User: The target is a DUF4332 domain-containing protein.

Target sequence: MTYKIIDIEGIGNVNAKKLVEAGINTVDDLLQKAKNPAGRKTLEETTGISGKSILKWTNHADLMRINGVGPQFSELLEAAGVDTVKELKHRVAENLQQKLEEINNKRNLVNHVPSVSEVQKMIDQAKELPAIMEY

Starting binder: SRGRFSLDEIERRLRELFRALGLDDPEFAREIARRIREVLERGSDGEILAAVIQLYIESVERILAQKAKDGRPPLTNEERDRVKDEFRRLMLN

Folding the sequences together gives this model.
């Protein structure tokens, strides 16, 4: 995982600085610190960032563990109703890809919507990844 | 907006939804409904959102397990969206 915390859509410079001051520099740092309810509550208390925002960004970090899922595509996945790796592994690639196209046609969240084959590879990765997020 | 649905209404809606998707398990529906009422009464906005995700995932996994046992095809994405939309309707706003 090589993404900086600022790369997550919607964090912004102010929140990224707060997270860095709390010892969170990378997407992987965020995932490890905020993967469970206790960690998210602690981070909320130390940074002043809402638990809702922390959960949203941590879900994006979870999805970004998958090769081919970057910050913009994780936002498109969220818009399609896929918040986490746990949800992605249960999706049917053809139907999900159709939904991603429909949403992106209206919202232009990504420049390229992955093909059915590419979506299937992401789902296969989701099935192999260890479950990290706890709610 | 919290607590818009009674425990009995939540349970009934979940039972009907689960049955439509191949799961006839009233005890599971009642347990999920109880957990929804608990988090709505005590949880922060962040905790409620987390519970939406968790309860949706648990419900889908329970339905998929039953479908696999019955030799039936897995849920479509529309059916999964229907489950998630119901949890969001019951728990958010």
């Amino acid at each position: 995982m090589t993404y900086k915390i600022i790369d997550i859509e919607g964090i912004g410079n102010v929140n990224a600085k707060k997270l860095v001051e709390a010892g969170i520099n990378t997407v992987d740092d965020l995932l490890q610190k905020a993967k469970n309810p206790a960690g998210r509550k602690t981070l909320e208390e130390t940074t002043g960032i809402s638990g809702k925002s922390i959960l949203k960004w941590t879900n994006h970090a979870d999805l970004m563990r998958i090769n081919g899922v970057g910050p913009q595509f994780s936002e498109l996945l969220e818009a399609a109703g896929v918040d986490t790796v746990k949800e992605l592994k249960h999706r049917v690639a053809e139907n999900l890809q159709q939904k991603l196209e429909e949403i992106n046609n209206k919202r232009n969240l990504v420049n390229h919507v992955p093909s059915v084959s590419e979506v299937q590879k992401m789902i296969d990765q989701a099935k192999e990844l260890p479950a990290i997020m706890e709610y | 907006s919290r607590g818009r649905f009674s425990l009995d209404e939540i349970e009934r809606r979940l039972r009907e939804l689960f049955r439509a998707l191949g799961l006839d398990d009233p005890e599971f529906a009642r347990e999920i409904a109880r957990r929804i009422r608990e988090v709505l009464e005590r949880g922060s906005d962040g905790e409620i959102l987390a519970a939406v995700i968790q309860l949706y995932i648990e419900s889908v996994e329970r339905i998929l397990a039953q479908k696999a046992k019955d030799g039936r095809p897995p849920l479509t994405n529309e059916e999964r969206d229907r489950v998630k939309d119901e949890f969001r309707r019951l728990m958010l706003n």

Every structure and binding effect here comes from computation, not experiment.

Suppose the binder carries Y56F. Does it become a poorer binder?

Advisor: Yes, a far poorer one is predicted. In the starting design, Y56 on the binder's third helix rests against target E87. Phenylalanine keeps the ring but lacks the hydroxyl, and no reliable binding pose emerges. The hydroxyl may suit this charged patch.

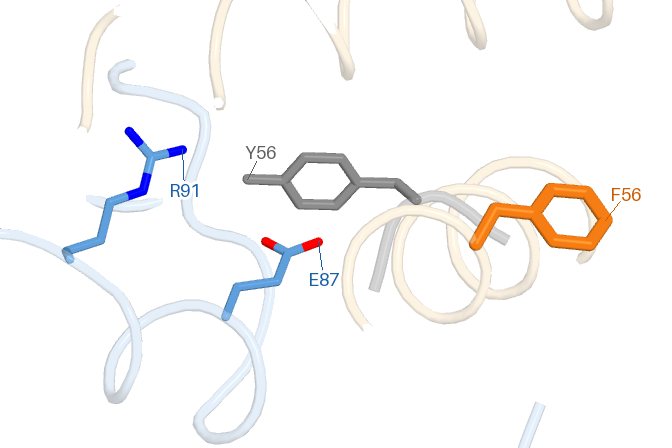
Y56F laid onto the earlier pose near target E87 and R91, with the old side chain gray, the new one orange and target residues blue. The close-ups each come from a single predicted structure, whose polar contacts are dashed; some don't hold up in repeat predictions, and the text doesn't count them.

User: True or false: compared with the incumbent, still the starting design, Q54I changes binding very little.

Advisor: False; predicted binding deteriorates. Binder Q54 only grazes target K86 and Y135, yet with isoleucine the binder's placement becomes uncertain. Such light contacts do not explain the loss.

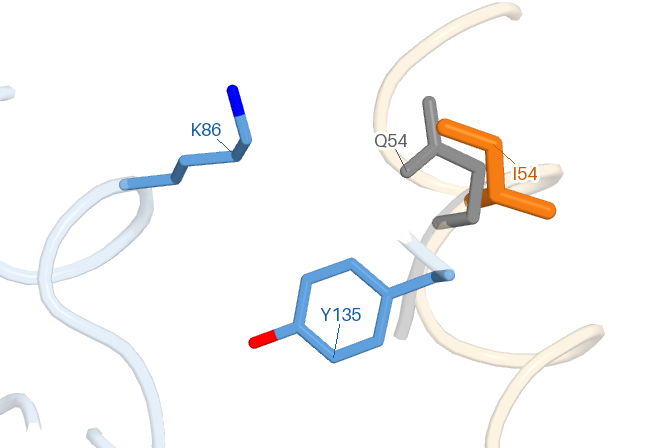
Q54I beside target K86 and Y135.

User: If I drop D81E from the panel, do I miss a better binder?

Advisor: No, drop it; modelled binding declines. D81, on the binder's fourth helix, forms a salt bridge with target R91. The longer glutamate loses it and merely brushes target A80 and K99. Binder N77 also loses its hydrogen bond to the target's V92 backbone, and binder R80 comes near the like-charged R91. Keeping the charge is apparently not enough.

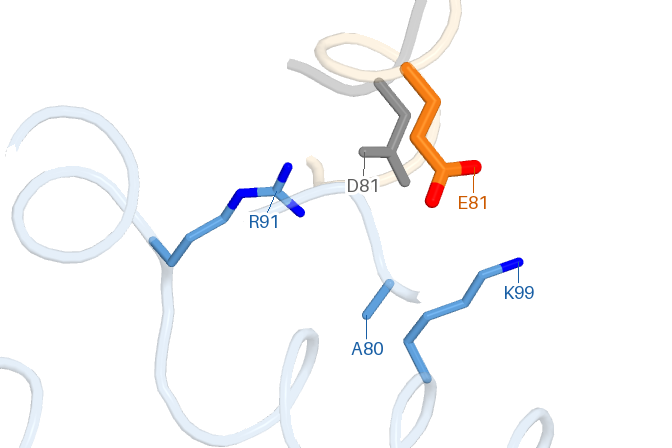
D81E with target A80, R91 and K99.

User: With D81L, does the binder become less sticky toward the target?

Advisor: Yes, less sticky, as computed. Leucine cannot pair with the charge of target R91 and only skims target A80, G81 and K99, probably too little packing to compensate.

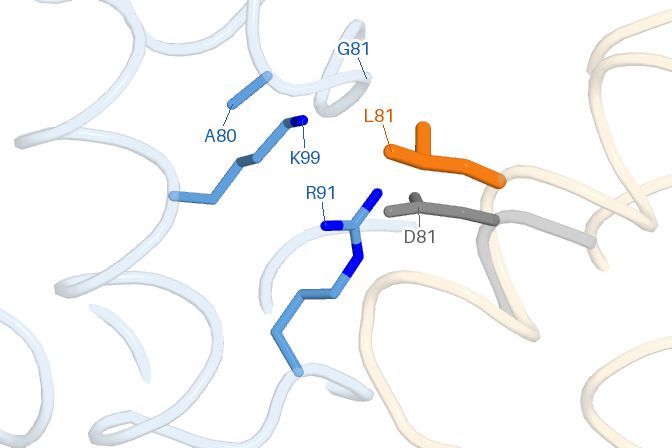
D81L with target A80, G81, R91 and K99.

User: What is your best estimate: does E61K strengthen, weaken or preserve binding?

Advisor: It weakens it greatly, by this estimate. Binder E61 lies against target H90 and hydrogen-bonds to it, whereas the lysine design has no dependable pose. Lysine reverses the charge and cannot accept a hydrogen bond, and either change could matter.

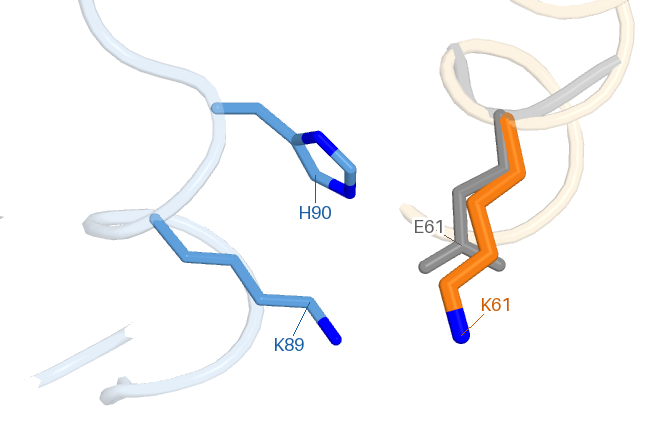
E61K laid onto the earlier pose near target K89 and H90.

User: Suppose K84Q is present. Is the binder poorer for it?

Advisor: Yes, it is expected to be much poorer. Binder K84 forms salt bridges with target D83 and E87 and a hydrogen bond to the target's G81 backbone. With glutamine, no convincing complex emerges, suggesting that this acidic patch needs a positive partner.

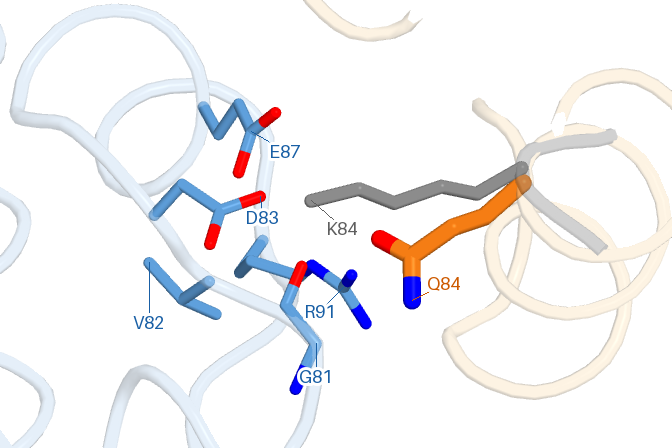
K84Q laid onto the earlier pose near target G81, D83 and E87.

User: True or false: G46D makes little difference to binding relative to the incumbent.

Advisor: False; predicted binding improves. Binder G46 hardly reaches target G51, K52 and L55, while aspartate packs against G51 and K52, and binder P74 now meets target V92. There are costs: the aspartate sits near the like-charged target E44, binder N77 loses its hydrogen bond to target V92, binder R80 its packing on target H90, and binder D81 its bridge to target R91. The added packing, with a negative charge near K52, plausibly outweighs these. The G46D design becomes the incumbent.

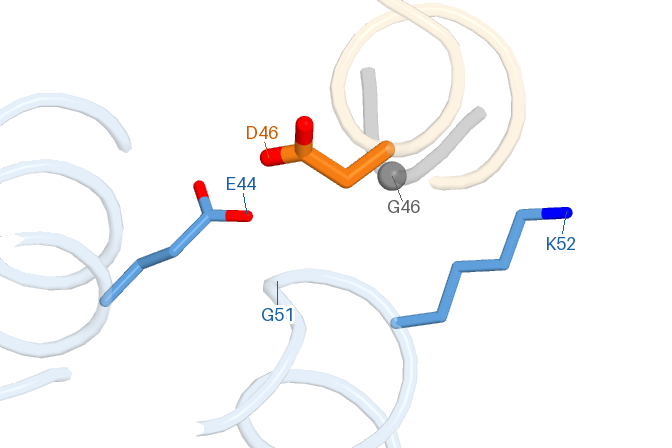
G46D with target E44, G51 and K52.

User: Would leaving K67R off the panel mean missing a better binder?

Advisor: No, leave it off; computed binding falls far below that of the G46D incumbent. Neither lysine nor arginine at this binder position keeps a steady contact with the target, so the contacts offer no explanation.

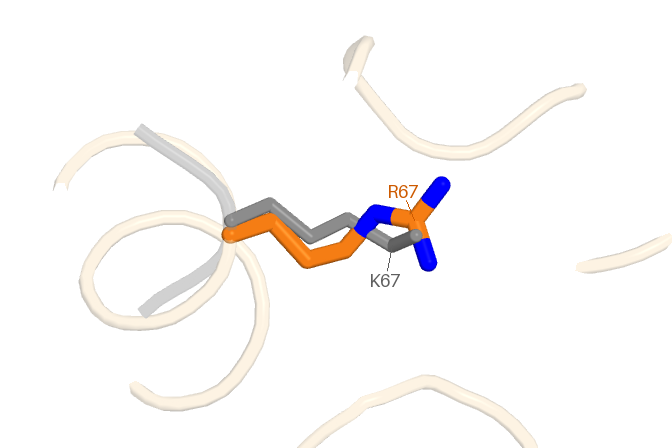
K67R, with no target residue close enough to be drawn.

User: Does I53M make the binder less sticky?

Advisor: Yes, much less sticky, according to the prediction. Binder I53 packs against target Y135, and the methionine design cannot be placed with confidence. Both side chains are hydrophobic, so isoleucine's compact, branched shape may be what counts.

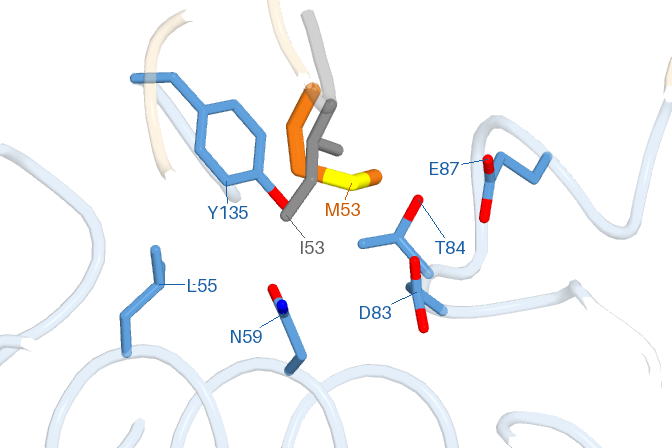
I53M with nearby target residues including D83, T84 and Y135.

User: By your best estimate, does D45E strengthen, weaken or preserve binding?

Advisor: It is predicted to weaken it. Binder D45 leans on target K52, and glutamate turns that contact into a salt bridge. Binder R80 regains its packing on target H90, but binder D46 no longer packs against K52, nor binder P74 against target V92. The new bridge seems not to repay the disturbance.

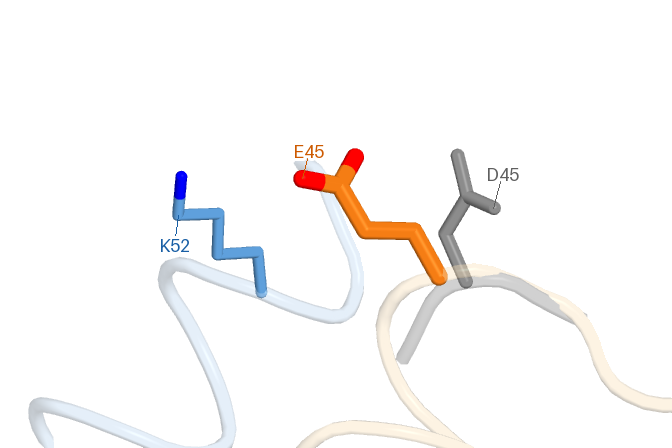
D45E beside target K52.

User: Suppose the incumbent carries L49E. Does it bind more poorly?

Advisor: Yes, far more poorly in the model. Binder L49 lies against target K52. Glutamate keeps that contact and adds a salt bridge. Binder R80 recovers its packing on target H90 and binder D81 its bridge to target R91, while binder P74 leaves target V92. These contacts hardly explain so large a loss; pulling a charged group away from water may be the hidden cost.

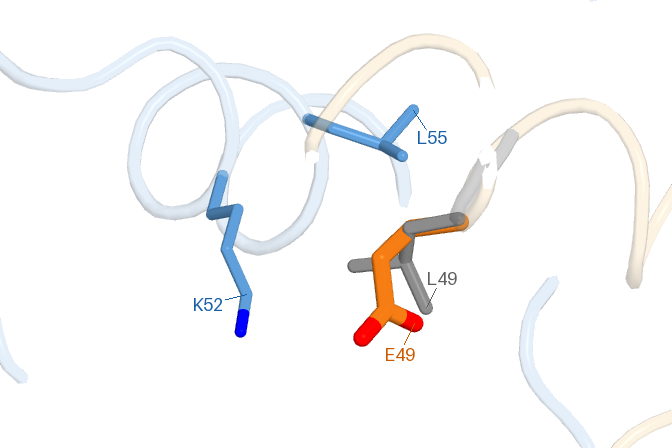
L49E with target K52 and L55.

User: True or false: N77W leaves binding close to the incumbent's.

Advisor: False; modelled binding deteriorates sharply. In the incumbent, binder N77 nestles against target N95 and hydrogen-bonds to its backbone. The tryptophan design finds no trustworthy pose, perhaps because the large ring cannot fit where the small amide does.

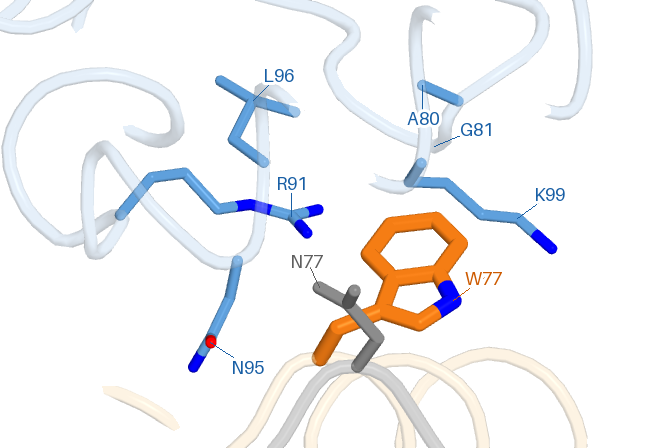
N77W with nearby target residues including R91, N95 and L96.

User: If I skip L49F, am I passing over a better binder?

Advisor: No, skip it; predicted binding declines steeply. Leucine's contact with target K52 gives way to an uncertain pose. Since glutamate also fares badly here, the position seems to favor leucine's shape as well as its nonpolar character.

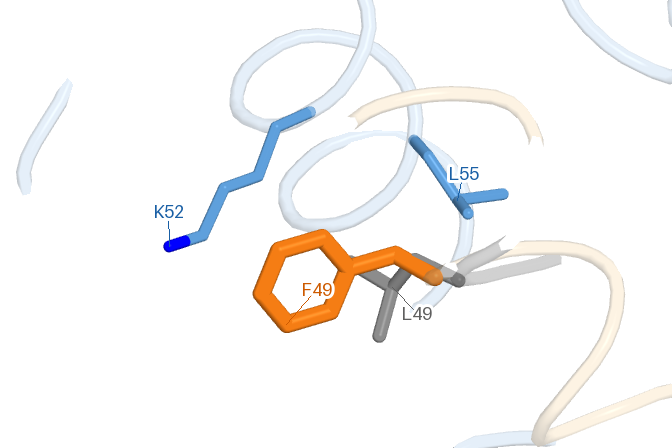
L49F with target K52 and L55.

User: With D46K, is the binder less sticky toward the target?

Advisor: Yes, it is computed to be far less sticky. Binder D46 sits against target G51 and K52. Lysine might seem a better neighbor for target E44, but it yields no reliable complex. Repulsion from K52 or excess length could explain why aspartate improves on glycine while lysine does badly.

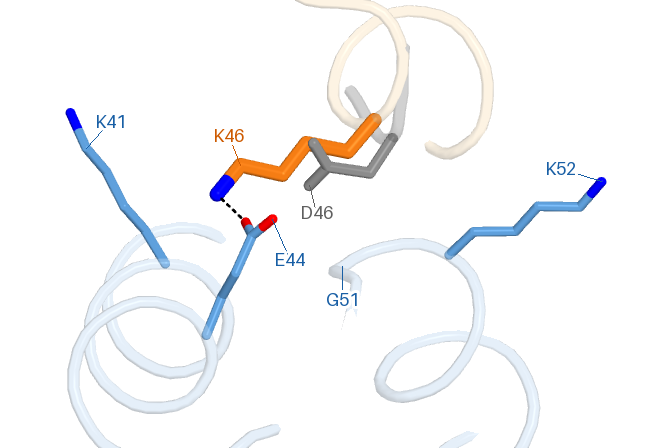
D46K with target K41, E44, G51 and K52.

User: Do you estimate that K84H strengthens, weakens or preserves binding?

Advisor: It weakens it severely, by this estimate. The binder's lysine reaches target G81, D83 and E87, while histidine leaves the pose unresolved. Like glutamine, histidine is shorter and usually uncharged, which supports a need for lysine's reach and charge.

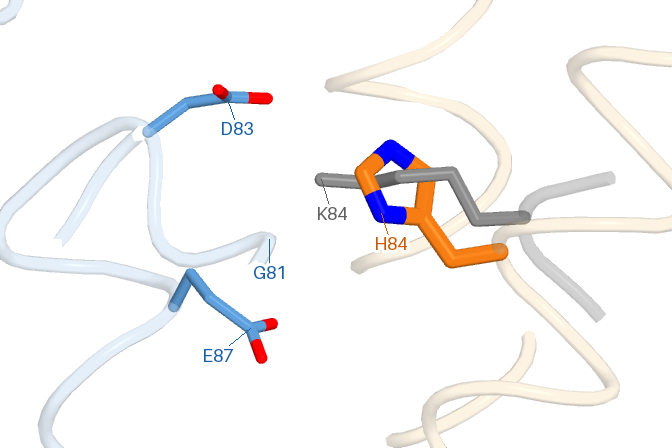
K84H with target G81, D83 and E87.

User: Suppose A50N is introduced. Is the result a poorer binder?

Advisor: Yes, a much poorer one is predicted. Binder A50 tucks against target Y135, and with asparagine no clear pose emerges. A larger, polar side chain may fit badly beside that ring.

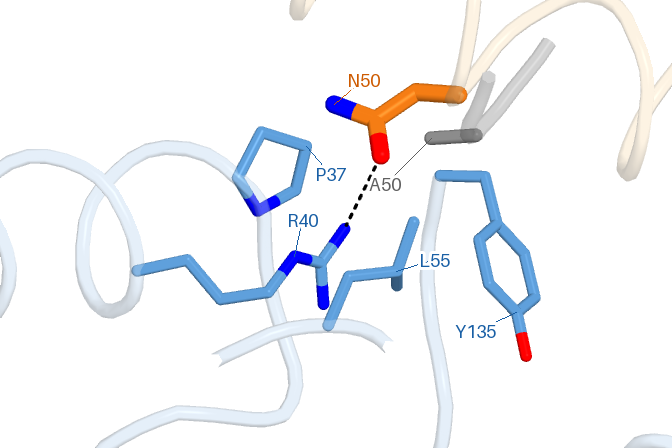
A50N with target P37, R40, L55 and Y135.

User: True or false: against the incumbent, R80L changes binding very little.

Advisor: False; predicted binding improves greatly. Binder R80 hydrogen-bonds to the target's H90 backbone, but also lies against target R91, placing positive charges together. Leucine gives up the hydrogen bond and packs against both H90 and R91. Binder V60 now meets H90 too. Binder N77 gains contact with R91 and moves its hydrogen bond from the backbone of target N95 to that of target V92, while binder P74 loses its V92 contact. Replacing repulsion with nonpolar packing is the likely benefit, and the mutation is kept.

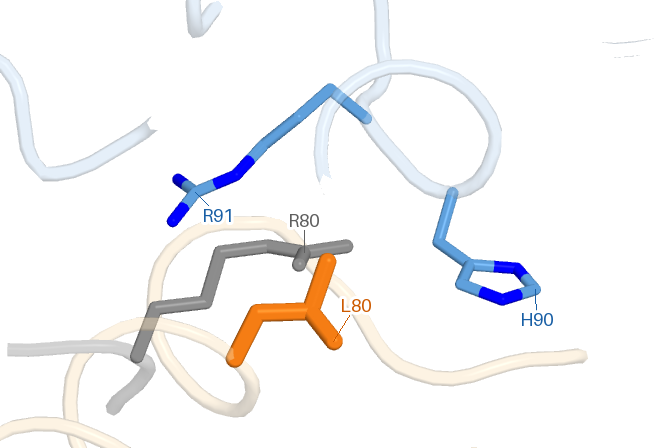
R80L with target H90 and R91.

User: Which design is best overall?

Advisor: G46D+R80L, which is predicted to bind far better than the starting design and has a confidently modelled interface.

Its sequence: SRGRFSLDEIERRLRELFRALGLDDPEFAREIARRIREVLERGSDDEILAAVIQLYIESVERILAQKAKDGRPPLTNEELDRVKDEFRRLMLN

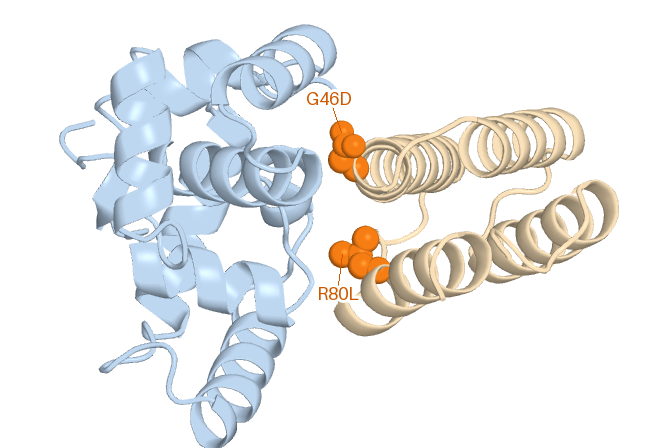
The whole G46D+R80L complex, with the target pale blue, the binder pale orange and the mutated side chains as orange spheres.

User: What does this target want from a binder?

Advisor: The predictions favor an interface carried by the binder's third and fourth helices. On the third, they favor short acidic D45 and D46 and aliphatic L49 around target K52, then small A50 and branched I53 against target Y135. Binder Y56, with its hydroxyl, meets target E87, and binder I57 covers target K86 and E87. Nonpolar V60 and L64 and hydrogen-bonding E61 on the binder gather around target H90.

On the fourth helix, they favor the small amide of N77 at the target's V92 backbone, nonpolar L80 against target H90 and R91, short acidic D81 paired with target R91 and K99, and long, positive K84 at target D83 and E87.

They argue against arginine at binder position 80, lysine at 46 or 61, neutral residues at 84, and extra bulk at 49, 50 or 77. Even conservative swaps, or changes at positions with little contact such as binder Q54 and K67, can lower predicted binding, and an added salt bridge does not guarantee a gain.